A binder has to replace the water on its target's surface with something better. Here the target is a THD domain-containing protein from the fish group Percomorphaceae, and the site is built mostly of strands, with nonpolar, polar and charged side chains close together. A helical minibinder of 90 residues must cover the oily parts without leaving polar groups buried and unpaired.

Target sequence: YIYCINNQLPLTINIYIKTNGKYLEWESEKGKAYCHGGFNYTNGYLVVPTEGMYRVFLQITFEGKDDFHCDDDHLALTIKVFEKSNQYNANMPLLSSVDTVSCNMGKWSKSLYTNALFKLYANSTLCVQSSYPDLIVTNEYLVFFGAEFLHQ

Starting binder: GPPKKKLSPAERAEAREIYVIQVQARNSNYAQELQVIQQAKARAPATDSKLLKELEEEEEELKAERAVTLKYMADFRREYLDDEDEDEDS

Backbone model:
Amino acid sequence: YIYCINNQLPLTINIYIKTNGKYLEWESEKGKAYCHGGFNYTNGYLVVPTEGMYRVFLQITFEGKDDFHCDDDHLALTIKVFEKSNQYNANMPLLSSVDTVSCNMGKWSKSLYTNALFKLYANSTLCVQSSYPDLIVTNEYLVFFGAEFLHQ
Amino acid sequence: GPPKKKLSPAERAEAREIYVIQVQARNSNYAQELQVIQQAKARAPATDSKLLKELEEEEEELKAERAVTLKYMADFRREYLDDEDEDEDS
Repeated sequence: YIYCINNQLPLTINIYIKTNGKYLEWESEKGKAYCHGGFNYTNGYLVVPTEGMYRVFLQITFEGKDDFHCDDDHLALTIKVFEKSNQYNANMPLLSSVDTVSCNMGKWSKSLYTNALFKLYANSTLCVQSSYPDLIVTNEYLVFFGAEFLHQ
Repeated sequence: GPPKKKLSPAERAEAREIYVIQVQARNSNYAQELQVIQQAKARAPATDSKLLKELEEEEEELKAERAVTLKYMADFRREYLDDEDEDEDS
């Protein structure tokens, strides 16, 4: 079996979400930046080592704090994983999860989790997009991203 | 189109199962994401032109992503499942 552990953010204080305007950058710089079995992880991008069948998974937890305001009554929370490969001119969406929360209920918390099986191309990269990145909690048990090689 | 892969009957059966699962999941994700955007547009105050413009842009981006998904699934079908080339020996 080949699996990757460095896709989970192990420490809440070290979870630092930096956007380049579109994709999350996962802040874990500890030795968890690379995966067993040929996966590489740098600057928010997980590099697929070989063509094959993979399980890809993502969990992001959001929290609206006590003094949080939103400009309408609701927020649409969306998390997405994309594959970038040489096969297409644009990033191909793999996974998504969506939910809506009411801003009028005061303090709130919502977790979105998704996973599925995909045939991935060698040397393609996986990246994550999220709505409202400033609302993402800094907790490794509640916020993680990764992929697991199953077979060719 | 892209060349058809040479697969055993068992490999082709597996590819067909993967294709069905991915089609169902991707269609469900698109429908759910679109519904959330459309519901947000319906709730938005008509005077909030900035929010409405942002929601319209988000919907257009989702539709562009859908187009990429449809191309990927068509390519997968051609490469792994393709029955259209039954006469490729000619």

All structures here, and every rise or fall in binding, come from computation, and no experiment has confirmed them. Edits always refer to the binder, and each trial is built on and compared with the best design so far, initially the starting binder.

What does Q22V do in helix 1?

Prediction: Affinity falls sharply. The binder's Q22 rests against the target's F118, and with valine the calculation finds no reliable way to dock the binder. Valine is nonpolar but short, so it may lack the reach this position needs.

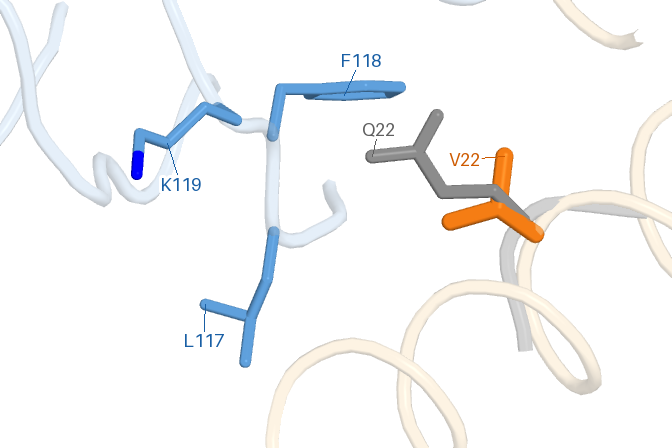
Q22V, overlaid on the earlier pose, beside target L117, F118 and K119, with the old side chain gray, the new one orange and target residues blue. Only one of the repeated predictions is pictured each time, with dashes for its possible hydrogen bonds; the discussion ignores those that don't recur across predictions.

How does N29F+R43K fare in helix 1?

Prediction: The pair binds worse. The binder's N29 only grazes the target's S96, and its R43 has no lasting partner. The variant's placement is uncertain. A bulky ring may fit poorly beside that small polar residue, but the two edits cannot be judged separately.

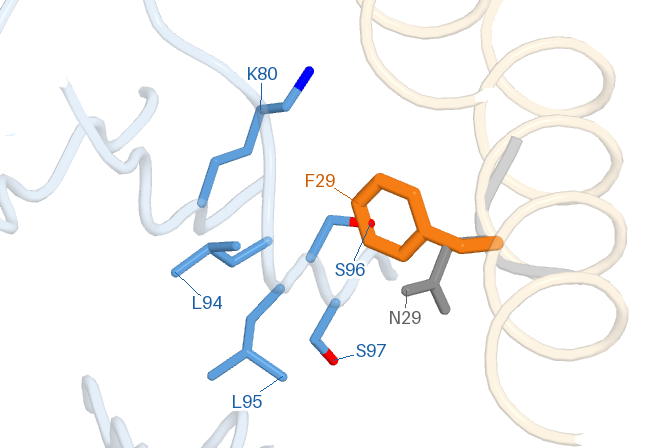
N29F, overlaid on the earlier pose, near target K80, L94, L95, S96 and S97.

What follows from E33Q+E65R+Y80K, spread over both helices?

Prediction: The calculation strongly disfavors it. The binder's E33 and E65 both form salt bridges to the target's K80, while the binder's Y80 leans on the target's K119. The edits remove both acids and put positive charges where the binder meets lysines. Repulsion could explain why no dependable complex emerges, though no single edit can be blamed.

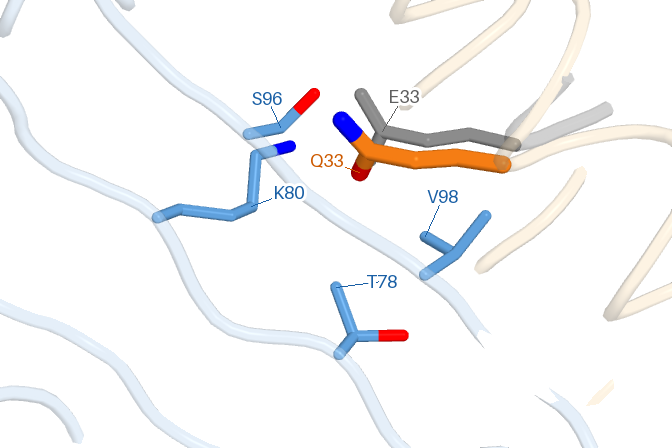
E33Q, overlaid on the earlier pose, with target T78, K80, S96 and V98.

What about R26T+E65K+D75E?

Prediction: Binding weakens greatly. The binder's R26, in helix 1, hydrogen bonds to the backbone of target P93 and lies against F118. In helix 2, E65 pairs with target K80 and D75 hydrogen bonds to target Y88. The variant has no well-defined binding position. Charge reversal at 65 is again a suspect, as is threonine's short reach.

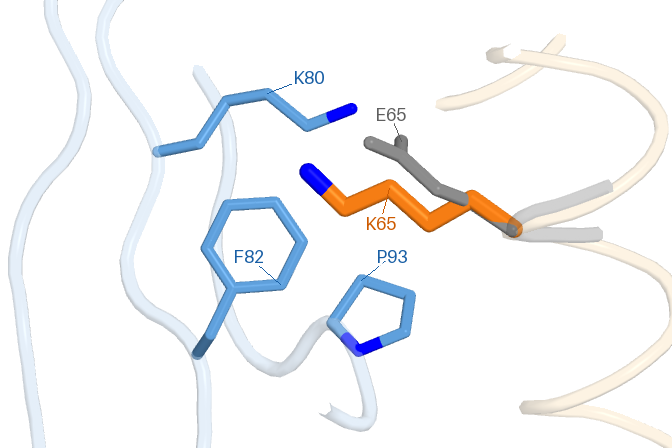
E65K, overlaid on the earlier pose, with target K80, F82 and P93.

What happens with E33Q+F76L, one edit in each helix?

Prediction: Affinity rises substantially. At binder position 33, glutamate pairs with target K80 and hydrogen bonds to S96, whereas glutamine rests on S96 and hydrogen bonds to the backbone of V98. At 76, phenylalanine brushes target K119 and leucine meets Q87 instead. The whole binder shifts, bringing its I37 onto target V98 and its D48 against the like-charged target D72.

A neutral amide can both donate and accept hydrogen bonds, which may suit an exposed strand backbone, although neither edit is tested alone. E33Q also appears in the third trial, so the loss there probably depends on its companions. Both edits are carried forward.

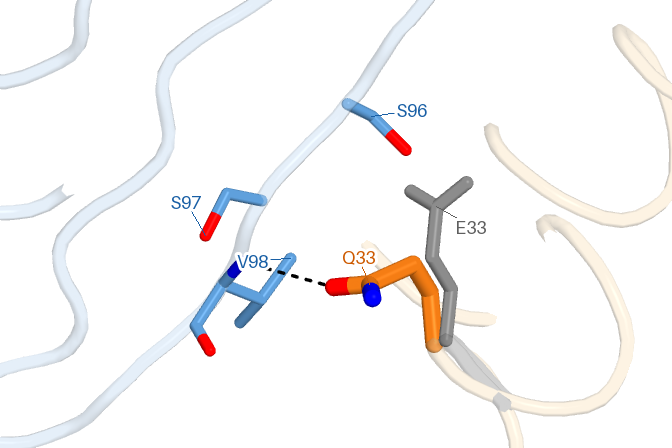
E33Q with target S96, S97 and V98, the old binder overlaid on the new pose.

Where does L34I+L76F lead?

Prediction: This variant binds much worse. The binder's L34, in helix 1, has no persistent target contact, and its L76 touches target Q87. After the edits, the binder cannot be placed with confidence. Isoleucine branches close to the backbone and might disturb the helix, or the restored ring might fit poorly in this setting; the contacts do not decide.

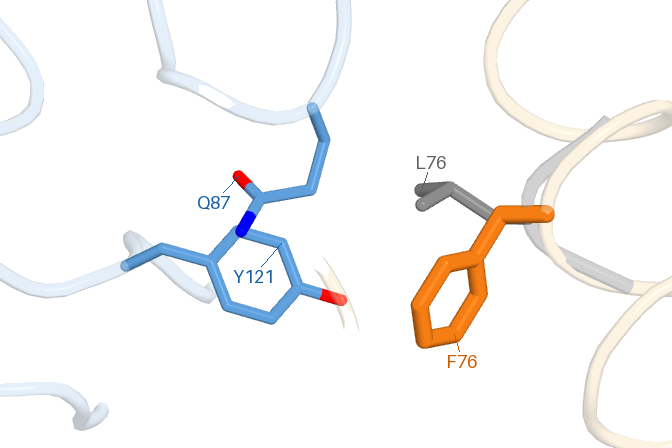
L76F, overlaid on the earlier pose, near target Q87 and Y121.

What is the effect of I18L in helix 1?

Prediction: Affinity drops steeply. The binder's I18 sits against the target's K119, which leucine only skims. Lysine has a hydrocarbon stem that can serve as a packing surface. Since leucine and isoleucine are isomers, shape probably matters here, though so small a change in contact hardly explains so large a loss.

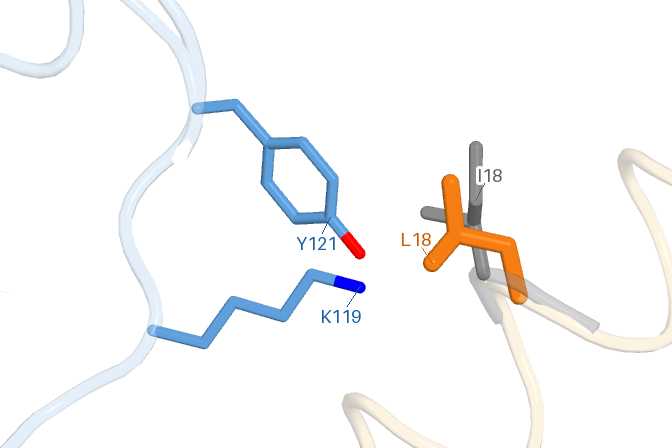
I18L with target K119 and Y121, the old binder overlaid on the new pose.

And I18Q, at the same position?

Prediction: It weakens binding. Glutamine keeps no regular contact with the target, while the binder's V36 gains one with target V98. Both replacements at 18 loosen the contact with target K119, suggesting that isoleucine fits that spot best. The contacts do not show why glutamine costs less than leucine.

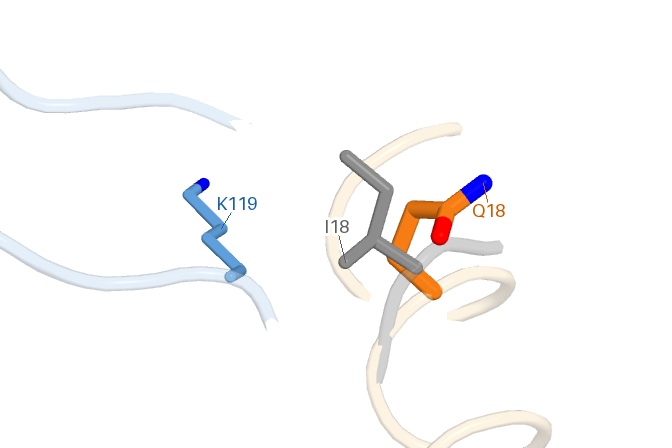
I18Q beside target K119.

What comes of P2T+L62A+E65P?

Prediction: The combination is heavily disfavored. The binder's P2, in a loop, touches target Q87, its L62 grazes target S96, and its E65 lies on target P93 while pairing with K80. No convincing docked structure remains. Proline removes the acid and tends to break a helix, making E65P a likely cause, though it is not isolated.

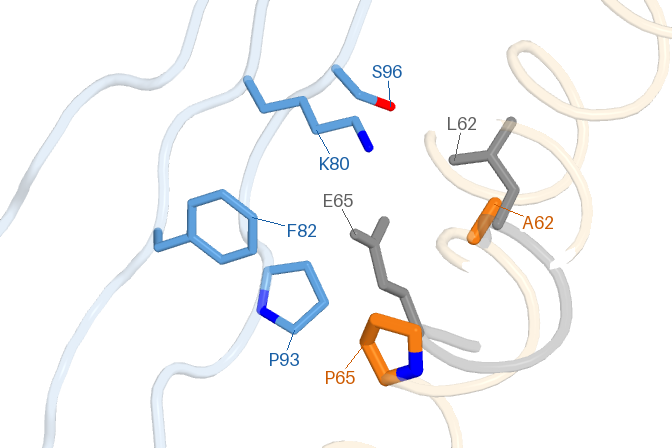
E65P+L62A with target K80, F82, P93 and S96.

How does L51Y play out in helix 2?

Prediction: Binding strengthens. The binder's L51 lies on target H74, L75 and A76, and its backbone hydrogen bonds to target D72. Tyrosine keeps that bond and the contacts with H74 and L75, but trades A76 for packing against D72. Elsewhere, binder Q33 reaches target S97, binder E54 meets target A76, and binder D48 is no longer close to the like-charged target D73.

A broad ring with a polar tip plausibly suits this partly polar patch where loop meets strand. The gain belongs to this single edit, which is kept.

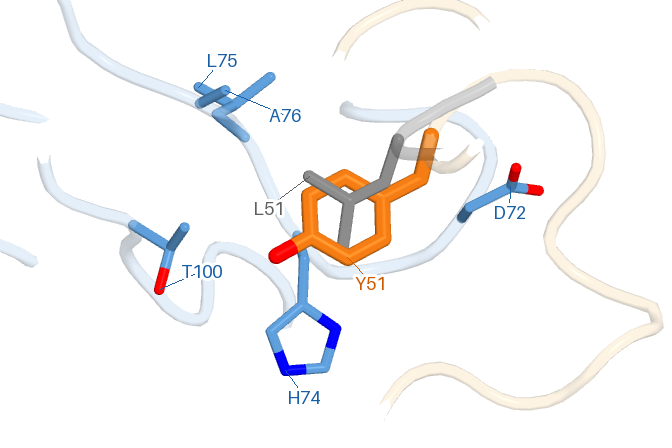
L51Y among target D72, H74, L75, A76 and T100.

What does V36K+S49T+L76F bring?

Prediction: The calculation favors it. In helix 1, V36 rests on target V98, whereas K36 hydrogen bonds to that residue's backbone. In helix 2, S49 has a backbone hydrogen bond to target D72, which T49 merely brushes. Position 76 goes from grazing target Y121 to lying against K119. The binder's I18, Y51 and E58 gain contacts with target M53, T100 and V98 respectively, while its Q22 loses a bond to the backbone of target L117 and its E54 leaves target A76.

Lysine's reach to a strand backbone may help, but the credit is shared. Phenylalanine at 76 is evidently acceptable here, despite its presence in the sixth trial. All three edits are carried forward.

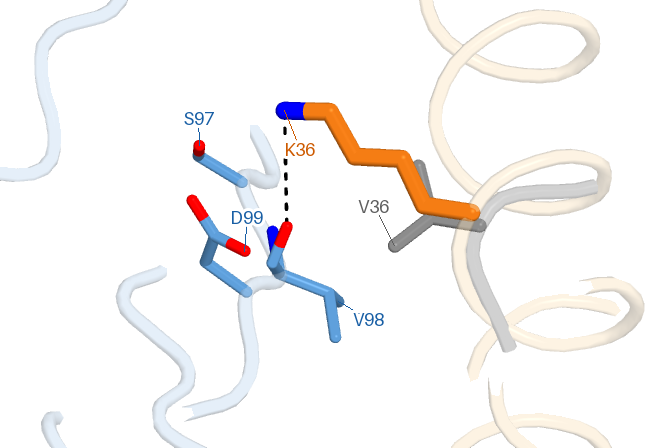
V36K beside target S97, V98 and D99.

What is the result of Y30K+E79K, one edit per helix?

Prediction: Affinity falls. Neither original residue holds a steady target contact. The binder's new K30 hydrogen bonds to target S96, and its K79 skims target Q87. Meanwhile, binder Q22 leaves target K119 for the backbone of L117, binder T69 loses target P93, and binder P45 and D48 reach target H74. The new contacts apparently fail to repay the ones displaced.

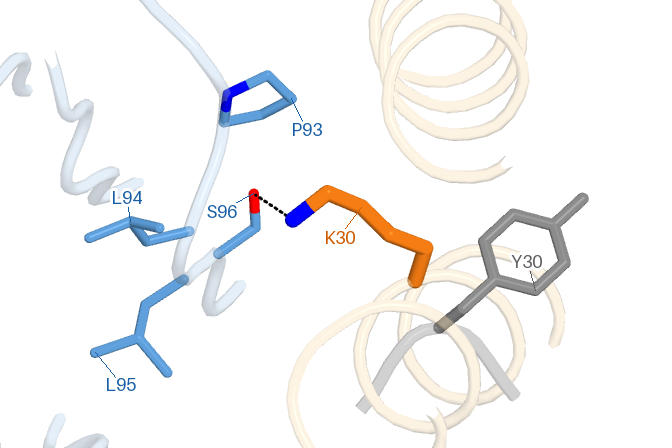
Y30K near target P93, L94, L95 and S96.

How does R26F+Q39A turn out in helix 1?

Prediction: It binds far worse. The binder's Q39 has no regular partner, but its R26 bonds to the backbone of target P93 and lies on F118. The variant does not settle into a trustworthy complex. Phenylalanine's side chain cannot donate that hydrogen bond, which points toward position 26 without clearing Q39A.

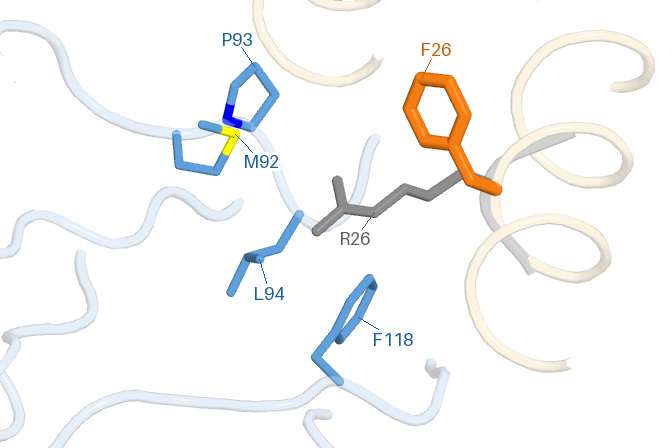
R26F, overlaid on the earlier pose, with target M92, P93, L94 and F118.

What happens with N29R+A40E, also in helix 1?

Prediction: Binding weakens markedly. The binder's N29 hydrogen bonds to the backbone of target S96; arginine bonds instead to S97 and the backbone of Y113. Binder position 40 goes from grazing target T100 to resting on it. However, binder I18 loses target M53, R26 loses its bond to target P93, and Q33 loses target S97. The longer side chains may push helix 1 out of place. This would fit the earlier result with a bulky residue at 29, though neither edit there is isolated.

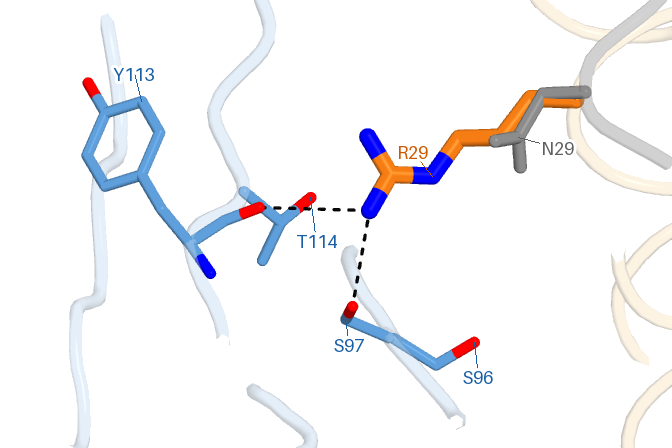
N29R with target S96, S97, Y113 and T114, the old binder overlaid on the new pose.

What does R26F do alone?

Prediction: Affinity falls a long way. Phenylalanine keeps neither arginine's bond to the backbone of target P93 nor its contact with F118. Binder T69 also leaves P93, while binder D48 gains contacts with target D73 and H74. R26F is thus enough for a large loss without Q39A. The position seems to need a long hydrogen bond donor, which threonine also fails to supply.

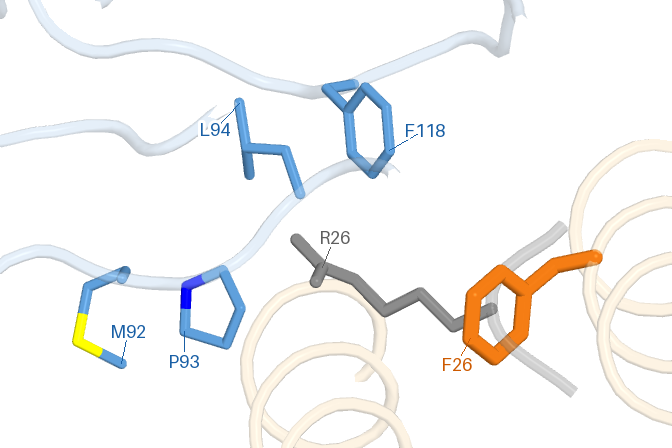
R26F with target M92, P93, L94 and F118.

What does Q22V do in the present background?

Prediction: It is strongly disfavored. The binder's Q22 now lies against target F118 and K119 and hydrogen bonds to the K119 backbone. Valine only grazes K119, and binder E58 loses target V98. As in the first trial, glutamine's length seems important, and here its amide probably matters too.

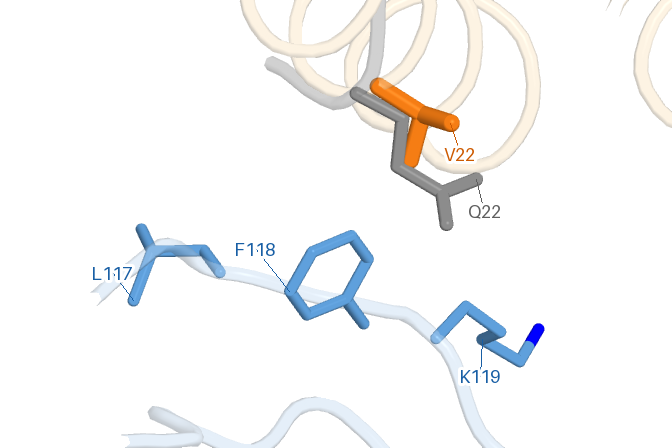
Q22V beside target L117, F118 and K119.

The best design overall comes from the eleventh trial. It differs from the start by E33Q+V36K+S49T+L51Y, with position 76 back to phenylalanine. It is predicted to bind much better than the starting binder, and its interface is modelled with confidence.

Final binder: GPPKKKLSPAERAEAREIYVIQVQARNSNYAQQLQKIQQAKARAPATDTKYLKELEEEEEELKAERAVTLKYMADFRREYLDDEDEDEDS

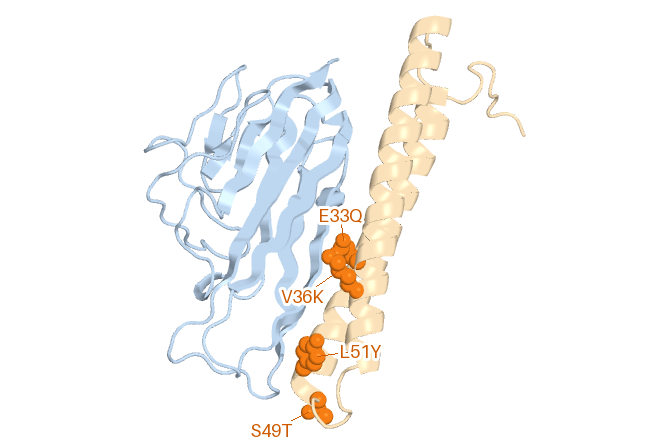
The whole final complex, with the target pale blue, the binder pale orange and side chains that differ from the start as orange spheres.

The predictions favor a helix 1 whose polar side chains reach the target's backbone: binder Q22 to K119, R26 to P93, N29 to S96, and Q33 and K36 to V98. Single edits give the firmest support to glutamine at 22 and arginine at 26, both of which also cover target F118, and to isoleucine at 18, against target M53 and K119.

On helix 2, they favor tyrosine over leucine at 51, beside target D72, H74, L75 and T100. The modelled interface also sets the binder's acids E58, E61 and E65 around target K80, its V68, T69 and Y72 over the target's M92 and P93 patch, and its F76 and Y80 at target K119.

The calculations argue against valine at 22, phenylalanine at 26, and leucine or glutamine at 18. On the weaker evidence of combined edits, they also discourage bulky residues at 29, positive charge or proline at 65, and new contacts that displace those already holding helix 1 against the target.